A binding site made mostly of loops poses an awkward chemical problem for a helical protein. Fairly rigid helices must fit an irregular surface, covering nonpolar groups without leaving polar ones cut off from both water and a partner. The site here belongs to the DNA internalization-related competence protein ComEC/Rec2 of Enterococcus faecalis, and the binder is a 93-residue minibinder. All structures and binding effects described here are computed, not measured.

Target sequence: MINSKYLSPIGIVAMIDVGQGDSLFIQAPFHRKNTLIDTGGRLSFDKEAWRKRKNSRSGAEYSVIPFLKSQGVKRLDEVIITHAHEDHFGDLLAIAQKVPISVLYFPKGAAEANFSFHQVLKQLQKSGTDCRPILAPKRINGPVSFQILSPNKSSIGGNNDSIVFSTQLGGRHFLFTGDLEAEGEEQVLARYPQLKIDILKVGHHGSKTSSTKRFIKQLNPREALISAGLNNRFKHPHQETLATLEEQKINYYRTDLQGMIYYQWLPWQGLSKAKFVKEQD

Starting binder: DPDKEFERFLERLAKILRKNGISDREIEGLKEFLRELYDEHGDDDGDDGYRILVAEVKALLKELVVQHGLSDKARKELQEAFDDWKQYFRKAR

Modelled complex:
């Protein structure tokens, strides 16, 4: 009988290739906690075609859900929605219909700022999900602990209201930023001048409005992860963002080039090198 | 004494692993992690705590064999050490 995913001592952190949007997954060793951070968005080509040819199937049926099944995930202990934009929460209901969610974290004020997200929360509550608005500072304890660094005020629906959090996986410090932009970056640096990061999830898919030179220079991560869709209409990641990373000699990986990007760790060993689903051409 | 029996198991594992070229640093990290598992589940008077501990130790040993490409002889020695320790828990219930 080959390794059971339920009992595997391997922890995993993965940036799932959802195309447009973000979705990240953290599984603690021995499957003790399964956490999903954002869900990606619904597949959409243009507004007119979307209305005329809309199918009820979600993008999660081709990305997040098959991945969770491949990891033996029977329940998500936690979901974190970093902010209430469609490319981050858009597949939340589709996922919840296939994989029960115990707790959902989201920025305080997000439900008031986004009617569609409010409706999603109501449906999740009816199916038994414990929906928790949060603000920084907050620590979410468990087999993997998260330190919530932002936002510290109720969300008004913007990118800088993204939940920003740090965690230590396999002896390496990760920072997850959602779509945090320059103003939010300055606030995080001001509040946490001693913040130590090894691996950065790049904000806003590599938009030039994020990953300021000061933020990148002060954090000086070894590696950076960029979630972007192939041929996305925003042309993410922007060359300005890539240049900033390259000037600091930071290794970076992109889901539109490598597919899913993941790391593994064993509790008595450190984090693996980055691994990719797609071999580079 | 279950604590003593667990420590004997750890030392037996360490001997097998050292013989097979695994560094002292990795062996000590592994022993400390196994002590943490034991402390987490070993005082649990419920069947679930014991079963979880045994299952987690088994999965860990299987991963060590795969990760280090250990020989069939080493695998058998690890299995024997595990079975002897597991048998003690079964008798001590």
């Amino acid at each position: 009988m080959i390794n059971s995913k339920y009992l595997s001592p391997i922890g995993i952190v993965a940036m799932i290739d959802v195309g447009q949007g973000d979705s990240l997954f953290i599984q603690a060793p021995f499957h003790r906690k399964n956490t999903l951070i954002d869900t990606g968005g619904r597949l959409s080509f243009d507004k007119e075609a979307w209305r005329k040819r809309k199918n009820s199937r979600s993008g999660a049926e081709y990305s997040v859900i098959p991945f969770l099944k491949s990891q033996g995930v029977k329940r998500l202990d936690e979901v974190i929605i970093t902010h209430a934009h469609e490319d981050h929460f858009g597949d939340l209901l589709a996922i919840a219909q296939k994989v029960p969610i115990s707790v959902l974290y989201f920025p305080k004020g997000a439900a008031e700022a986004n009617f569609s997200f409010h409706q999603v929360l109501k449906q999740l509550q009816k199916s038994g999900t414990d929906c928790r608005p949060i603000l920084a500072p907050k620590r979410i304890n468990g087999p993997v602990s998260f330190q919530i660094l932002s936002p510290n005020k109720s969300s008004i629906g913007g990118n800088n209201d993204s939940i920003v959090f740090s965690t230590q996986l396999g002896g390496r410090h990760f920072l997850f930023t959602g779509d945090l932009e320059a103003e939010g970056e300055e606030q995080v640096l001001a509040r946490y001048p001693q913040l130590k990061i090894d691996i950065l999830k790049v904000g806003h898919h590599g938009s030039k409005t994020s990953s300021t030179k000061r933020f990148i220079k002060q954090l000086n991560p070894r590696e950076a992860l960029i979630s972007a869709g192939l041929n996305n209409r925003f042309k993410h990641p922007h060359q300005e963002t890539l240049a900033t990373l390259e000037e600091q000699k930071i290794n970076y990986y992109r889901t539109d080039l490598q597919g899913m990007i993941y790391y593994q760790w064993l509790p008595w060993q450190g984090l693996s090198k980055a691994k990719f689903v797609k071999e580079q051409d | 004494d279950p604590d003593k029996e667990f420590e004997r198991f750890l030392e037996r594992l360490a001997k097998i692993l050292r013989k097979n070229g695994i560094s002292d640093r990795e062996i000590e990290g592994l022993k400390e992690f196994l002590r943490e598992l034991y402390d987490e589940h070993g005082d649990d008077d419920g069947d679930d705590g014991y079963r979880i501990l045994v299952a987690e130790v088994k999965a860990l040993l299987k991963e060590l064999v795969v990760q280090h490409g250990l020989s069939d002889k080493a695998r058998k020695e690890l299995q024997e050490a595990f079975d002897d320790w597991k048998q003690y828990f079964r008798k001590a219930r």

Each candidate is made from the baseline, the best design so far, and compared with it.

## Candidate 1: H68I

Bearing the H68I mutation, the binder is predicted to bind the target less strongly. A polar imidazole in its third helix becomes a branched hydrocarbon. Neither version has a reliable placement on the target, so contacts cannot explain the result. The starting design remains the baseline.

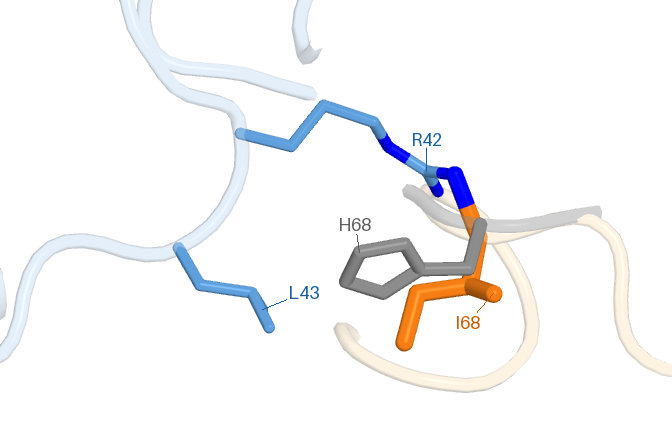
H68I near target Arg42 and Leu43, with the old binder laid onto the new pose (old side chain gray, new one orange, target residues blue). Here and below, any dashes link polar atoms that lie close in one sampled model; the description keeps to bonds found in a majority of the models.

## Candidate 2: E77Q

On this prediction, E77Q would make binding weaker. It removes a negative charge from the binder's fourth helix with little change in size. The binding geometry is again uncertain before and after, leaving the cause unknown. Glu77 stays.

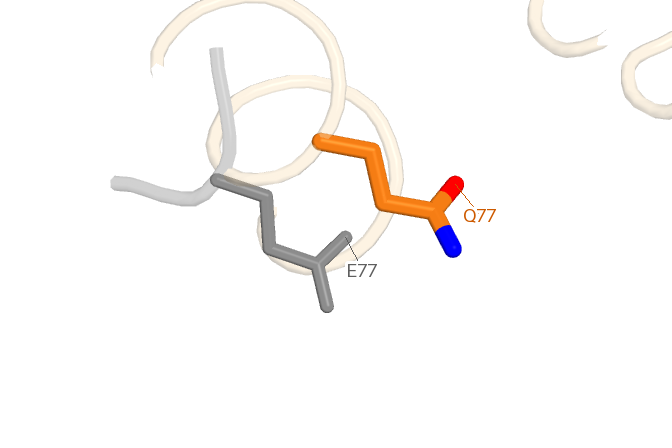
E77Q, with no target residue close enough to draw.

## Candidate 3: L37F and E40R

In the presence of L37F and E40R, modelled binding appears diminished. The binder's second helix gains an aromatic ring and has a charge reversed. With no dependable model of either complex, neither mutation can be singled out, and both are dropped.

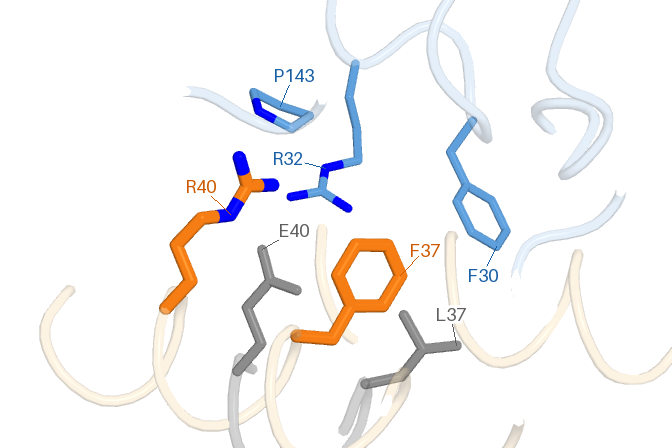
L37F and E40R with target Phe30, Arg32 and Pro143.

## Candidate 4: E26Q and A92S

Relative to the baseline, E26Q with A92S is predicted to favor complex formation. The binder now takes a defined position, with Gln26 in its second helix grazing target Trp268 and Gln269. Ser92, in its fourth helix, makes no lasting contact. Removing a charge beside the target's indole may help, although the mutations are not tested separately. Both enter the baseline.

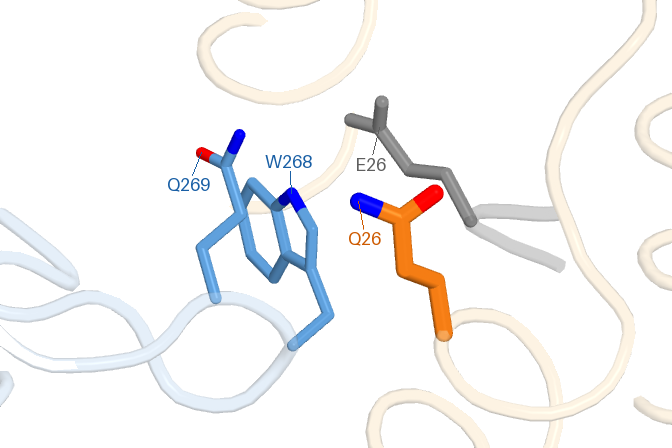
E26Q beside target Trp268 and Gln269.

## Candidate 5: L60W

With L60W, the binder is expected to bind far less strongly. Leu60, in its third helix, rests against target Phe30 and Trp268, whereas the tryptophan variant has no reliable placement. An indole is probably too bulky for the space that leucine fills beside these rings. Leu60 is retained.

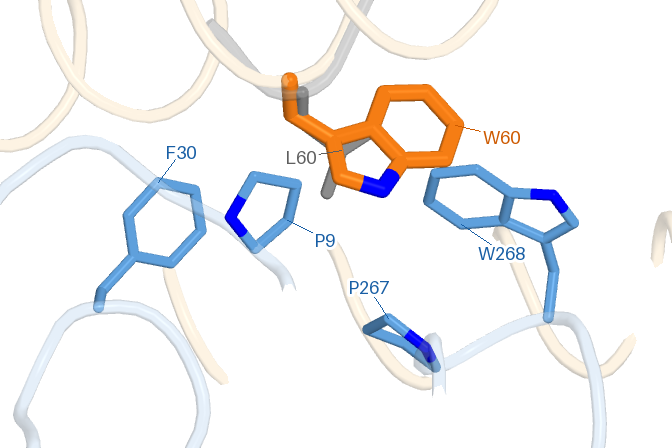
L60W laid onto the earlier design's pose, with target Pro9, Phe30, Pro267 and Trp268.

## Candidate 6: Y38F

By this calculation, Y38F would make binding stronger. Neither ring at this second-helix position keeps contact with the target, but binder Ile52 newly meets target Ile2. Losing the hydroxyl may let the binder's helices settle differently, which would make the benefit indirect. Y38F is carried forward.

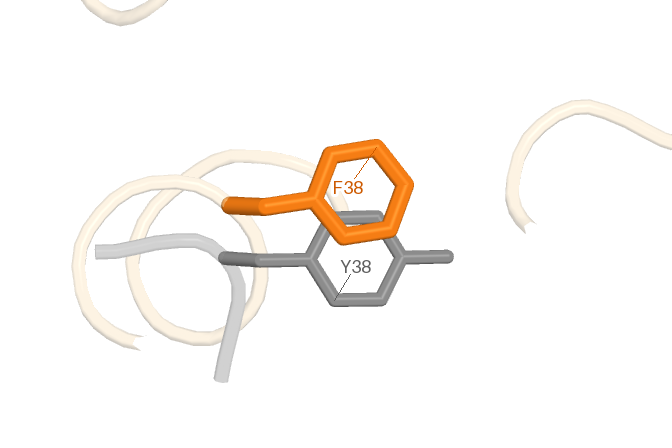
Y38F, with no target residue within drawing range.

## Candidate 7: E56Q

With E56Q present, predicted binding appears greatly enhanced. Both glutamate and glutamine at this third-helix position lie against target Phe30, and binder Gln67 gains a contact with target Trp268. A neutral amide is generally easier to withdraw from water than a carboxylate, so it plausibly covers the aromatic ring at lower cost. E56Q joins the baseline.

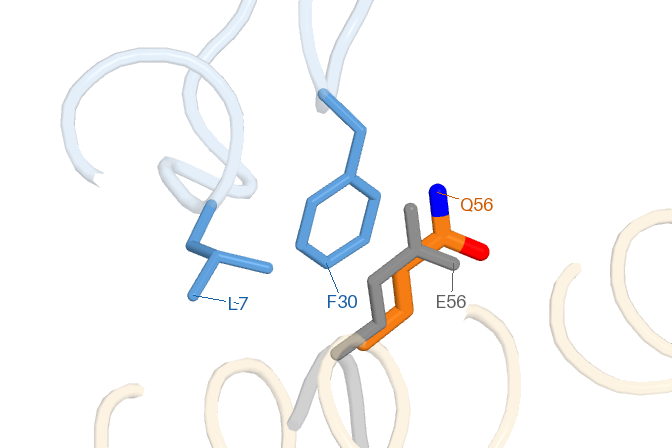
E56Q with target Leu7 and Phe30.

## Candidate 8: H41A and D48E

Against the baseline, H41A with D48E seems to leave modelled complex formation about the same. Binder position 41, in the second helix, has no persistent target contact as histidine or alanine. In the third helix, the longer Glu48 just reaches target Met1, which Asp48 does not. Both positions look peripheral, and neither mutation is kept.

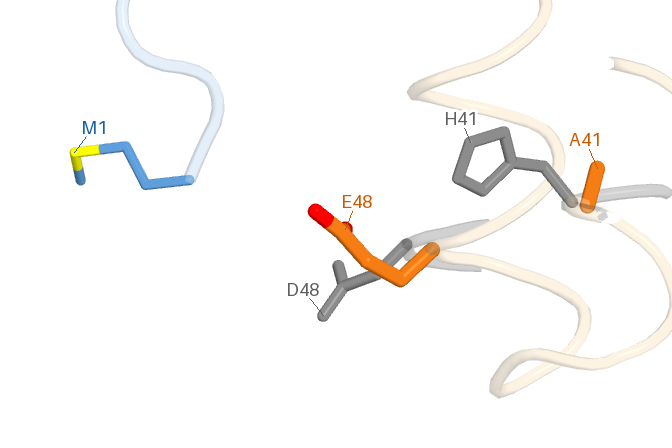
D48E and H41A with target Met1.

## Candidate 9: F33V

Carrying F33V, the binder is predicted to bind much less strongly. Phe33, in its second helix, spans target Pro29, Phe30 and Pro267, while valine reaches only Pro267. Binder Gln67 also loses its contact with target Trp268. Aromatic rings pair well with prolines and other aromatics, and valine is probably too short to bridge these two loops. Phe33 stays.

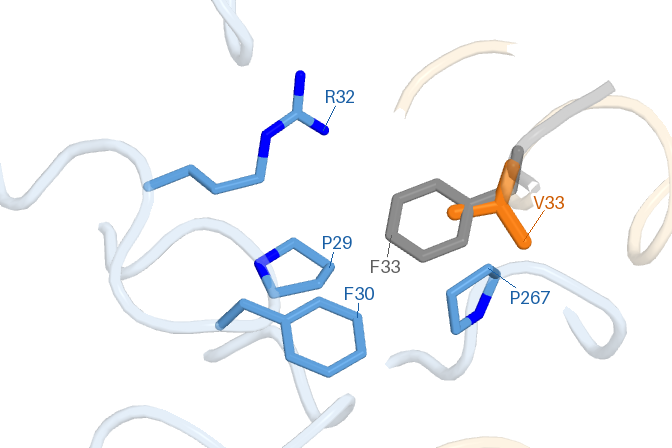
F33V with target Pro29, Phe30, Arg32 and Pro267.

## Candidate 10: G29V and L64F

On this prediction, G29V with L64F would weaken binding. In the binder's second helix, Gly29 skims target Pro267, whereas Val29 presses against target Trp268. Third-helix position 64 contacts that tryptophan as either leucine or phenylalanine.

Binder Ala59 and Leu60 gain contacts with target Phe30 and Pro267, respectively, but binder His68 loses its hydrogen bond to Trp268. Added bulk around the indole may disturb a fit that the extra packing cannot replace. The pair is discarded.

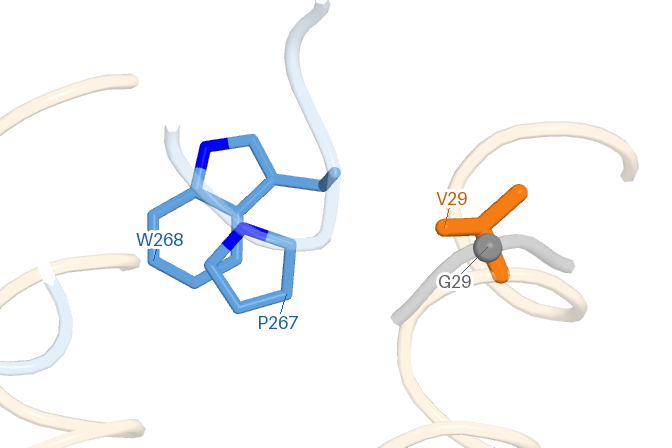
G29V beside target Pro267 and Trp268.

## Candidate 11: R51M and E63G

In the presence of R51M and E63G, both in the binder's third helix, computed binding appears sharply diminished. Glu63 lies across target Pro9, Leu266 and Trp268, while glycine only brushes Trp268. Met51 lacks the faint contact of Arg51 with target Ile2, and binder Ile52 leaves that residue too.

A new hydrogen bond from binder Gln67 to target Gln269 does not compensate. Glycine removes packing surface and may loosen the helix, though R51M could share the responsibility. Neither is adopted.

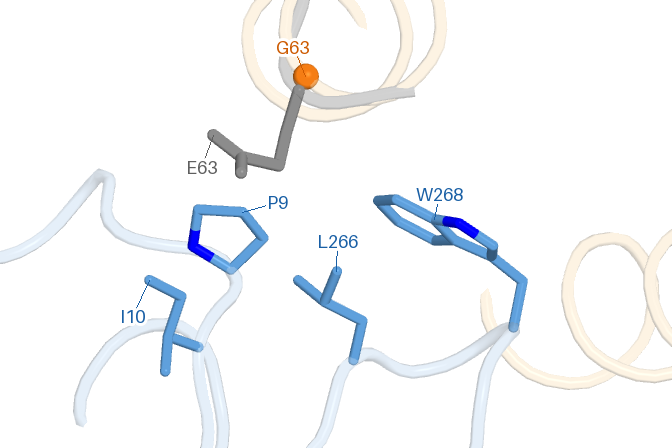
E63G with target Pro9, Ile10, Leu266 and Trp268.

## Candidate 12: E36D and Q56T

Relative to the baseline, E36D with Q56T is predicted to strongly disfavor complex formation. Binder Asp36, in the second helix, preserves the salt bridge to target Arg32, and binder Thr56 still meets target Phe30.

Around them, binder Leu37 loses target Phe30 and binder Glu63 loses target Leu266, while binder Phe33 and Leu60 pick up target Arg32 and Pro267, respectively. The shorter side chains may keep their partners only by shifting the interface, but their separate effects are unknown. The baseline stands.

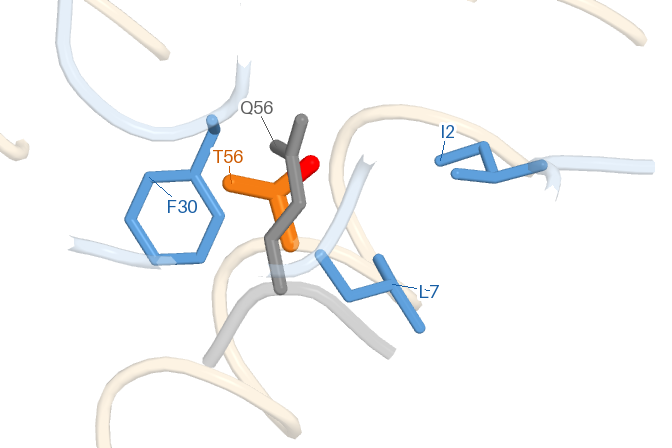
Q56T with target Ile2, Leu7 and Phe30.

## Candidate 13: D48E

Bearing D48E alone, the binder is expected to bind with essentially unchanged strength. This third-helix side chain grows by one methylene and keeps its charge, and neither form holds a target contact. Asp48 remains.

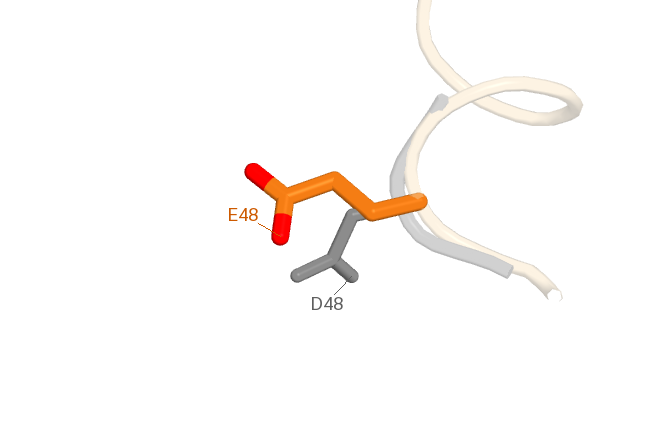
D48E, with no target residue near enough to show.

## Candidate 14: E36A and A55F

As modelled, E36A with A55F would make binding far weaker. Alanine at binder position 36 abolishes the salt bridge to target Arg32. In the third helix, Ala55 sits against target Leu7, whereas the larger phenylalanine only grazes target Tyr6 and Leu7.

Binder Ala59 gains a contact with target Phe30, and binder Ile52 parts from target Ile2. The lost charge pair, a ring too large for close approach, or both could explain the decline. Neither mutation is kept.

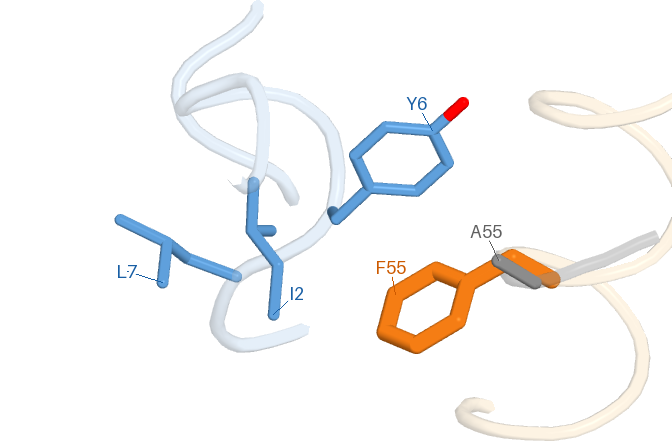
A55F with target Ile2, Tyr6 and Leu7.

## Candidate 15: D48E and R51N

With D48E and R51N in the third helix, predicted binding appears largely unaffected. Binder position 48 still has no stable partner on the target, and Asn51 touches target Ile2 as lightly as arginine does. Binder Ile52 loses its packing against Ile2, which suggests that this contact is dispensable. The baseline is unchanged.

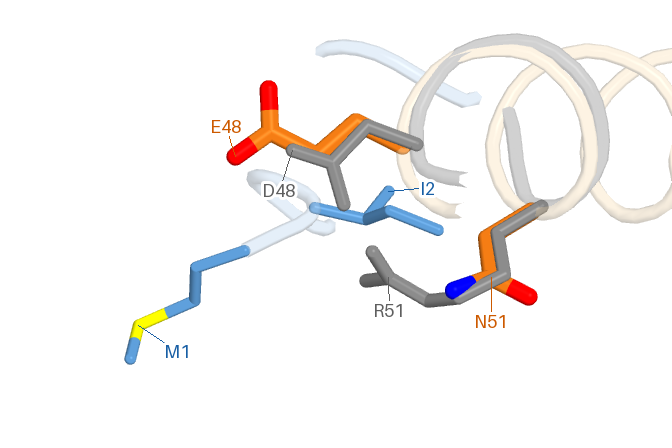
R51N and D48E with target Met1 and Ile2.

## The resulting design and the target's preferences

The best design overall is candidate 7, which carries E26Q, Y38F, E56Q and A92S and is predicted to bind far better than the starting binder.

Final binder: DPDKEFERFLERLAKILRKNGISDRQIEGLKEFLRELFDEHGDDDGDDGYRILVAQVKALLKELVVQHGLSDKARKELQEAFDDWKQYFRKSR

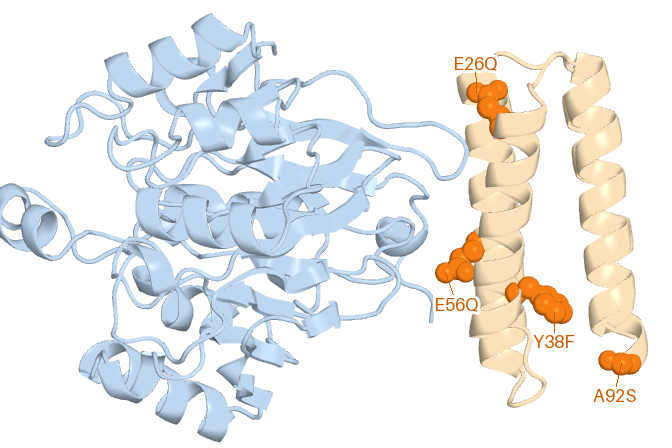
The whole final complex, with the target pale blue, the binder pale orange and side chains that differ from the start as orange spheres.

The predictions favor a binder whose second and third helices cover target Phe30 and Trp268 with closely fitted side chains. Single mutations give the clearest guidance: an aromatic ring at binder position 33, leucine rather than tryptophan at 60, and neutral glutamine rather than glutamate at 56. Away from the interface, phenylalanine is preferred to tyrosine at 38.

In the modelled complex, binder Leu30, Leu60, Glu63, Leu64 and Gln67 surround target Trp268, and binder His68 hydrogen-bonds to it. Binder Glu36 and Glu40 pair with target Arg32, binder Leu37 lies against target Phe30 and Arg32, and the binder's small Ala55 and Ala59 accommodate target Leu7.

Paired mutations argue, less directly, for keeping long acidic side chains at binder positions 36 and 63, while 41, 48 and 51 show some tolerance. The changes to avoid, on these predictions, are added bulk at 60 and a shortened side chain at 33, and more tentatively added bulk at 29, 55 or 64 and shortening at 36, 56 or 63.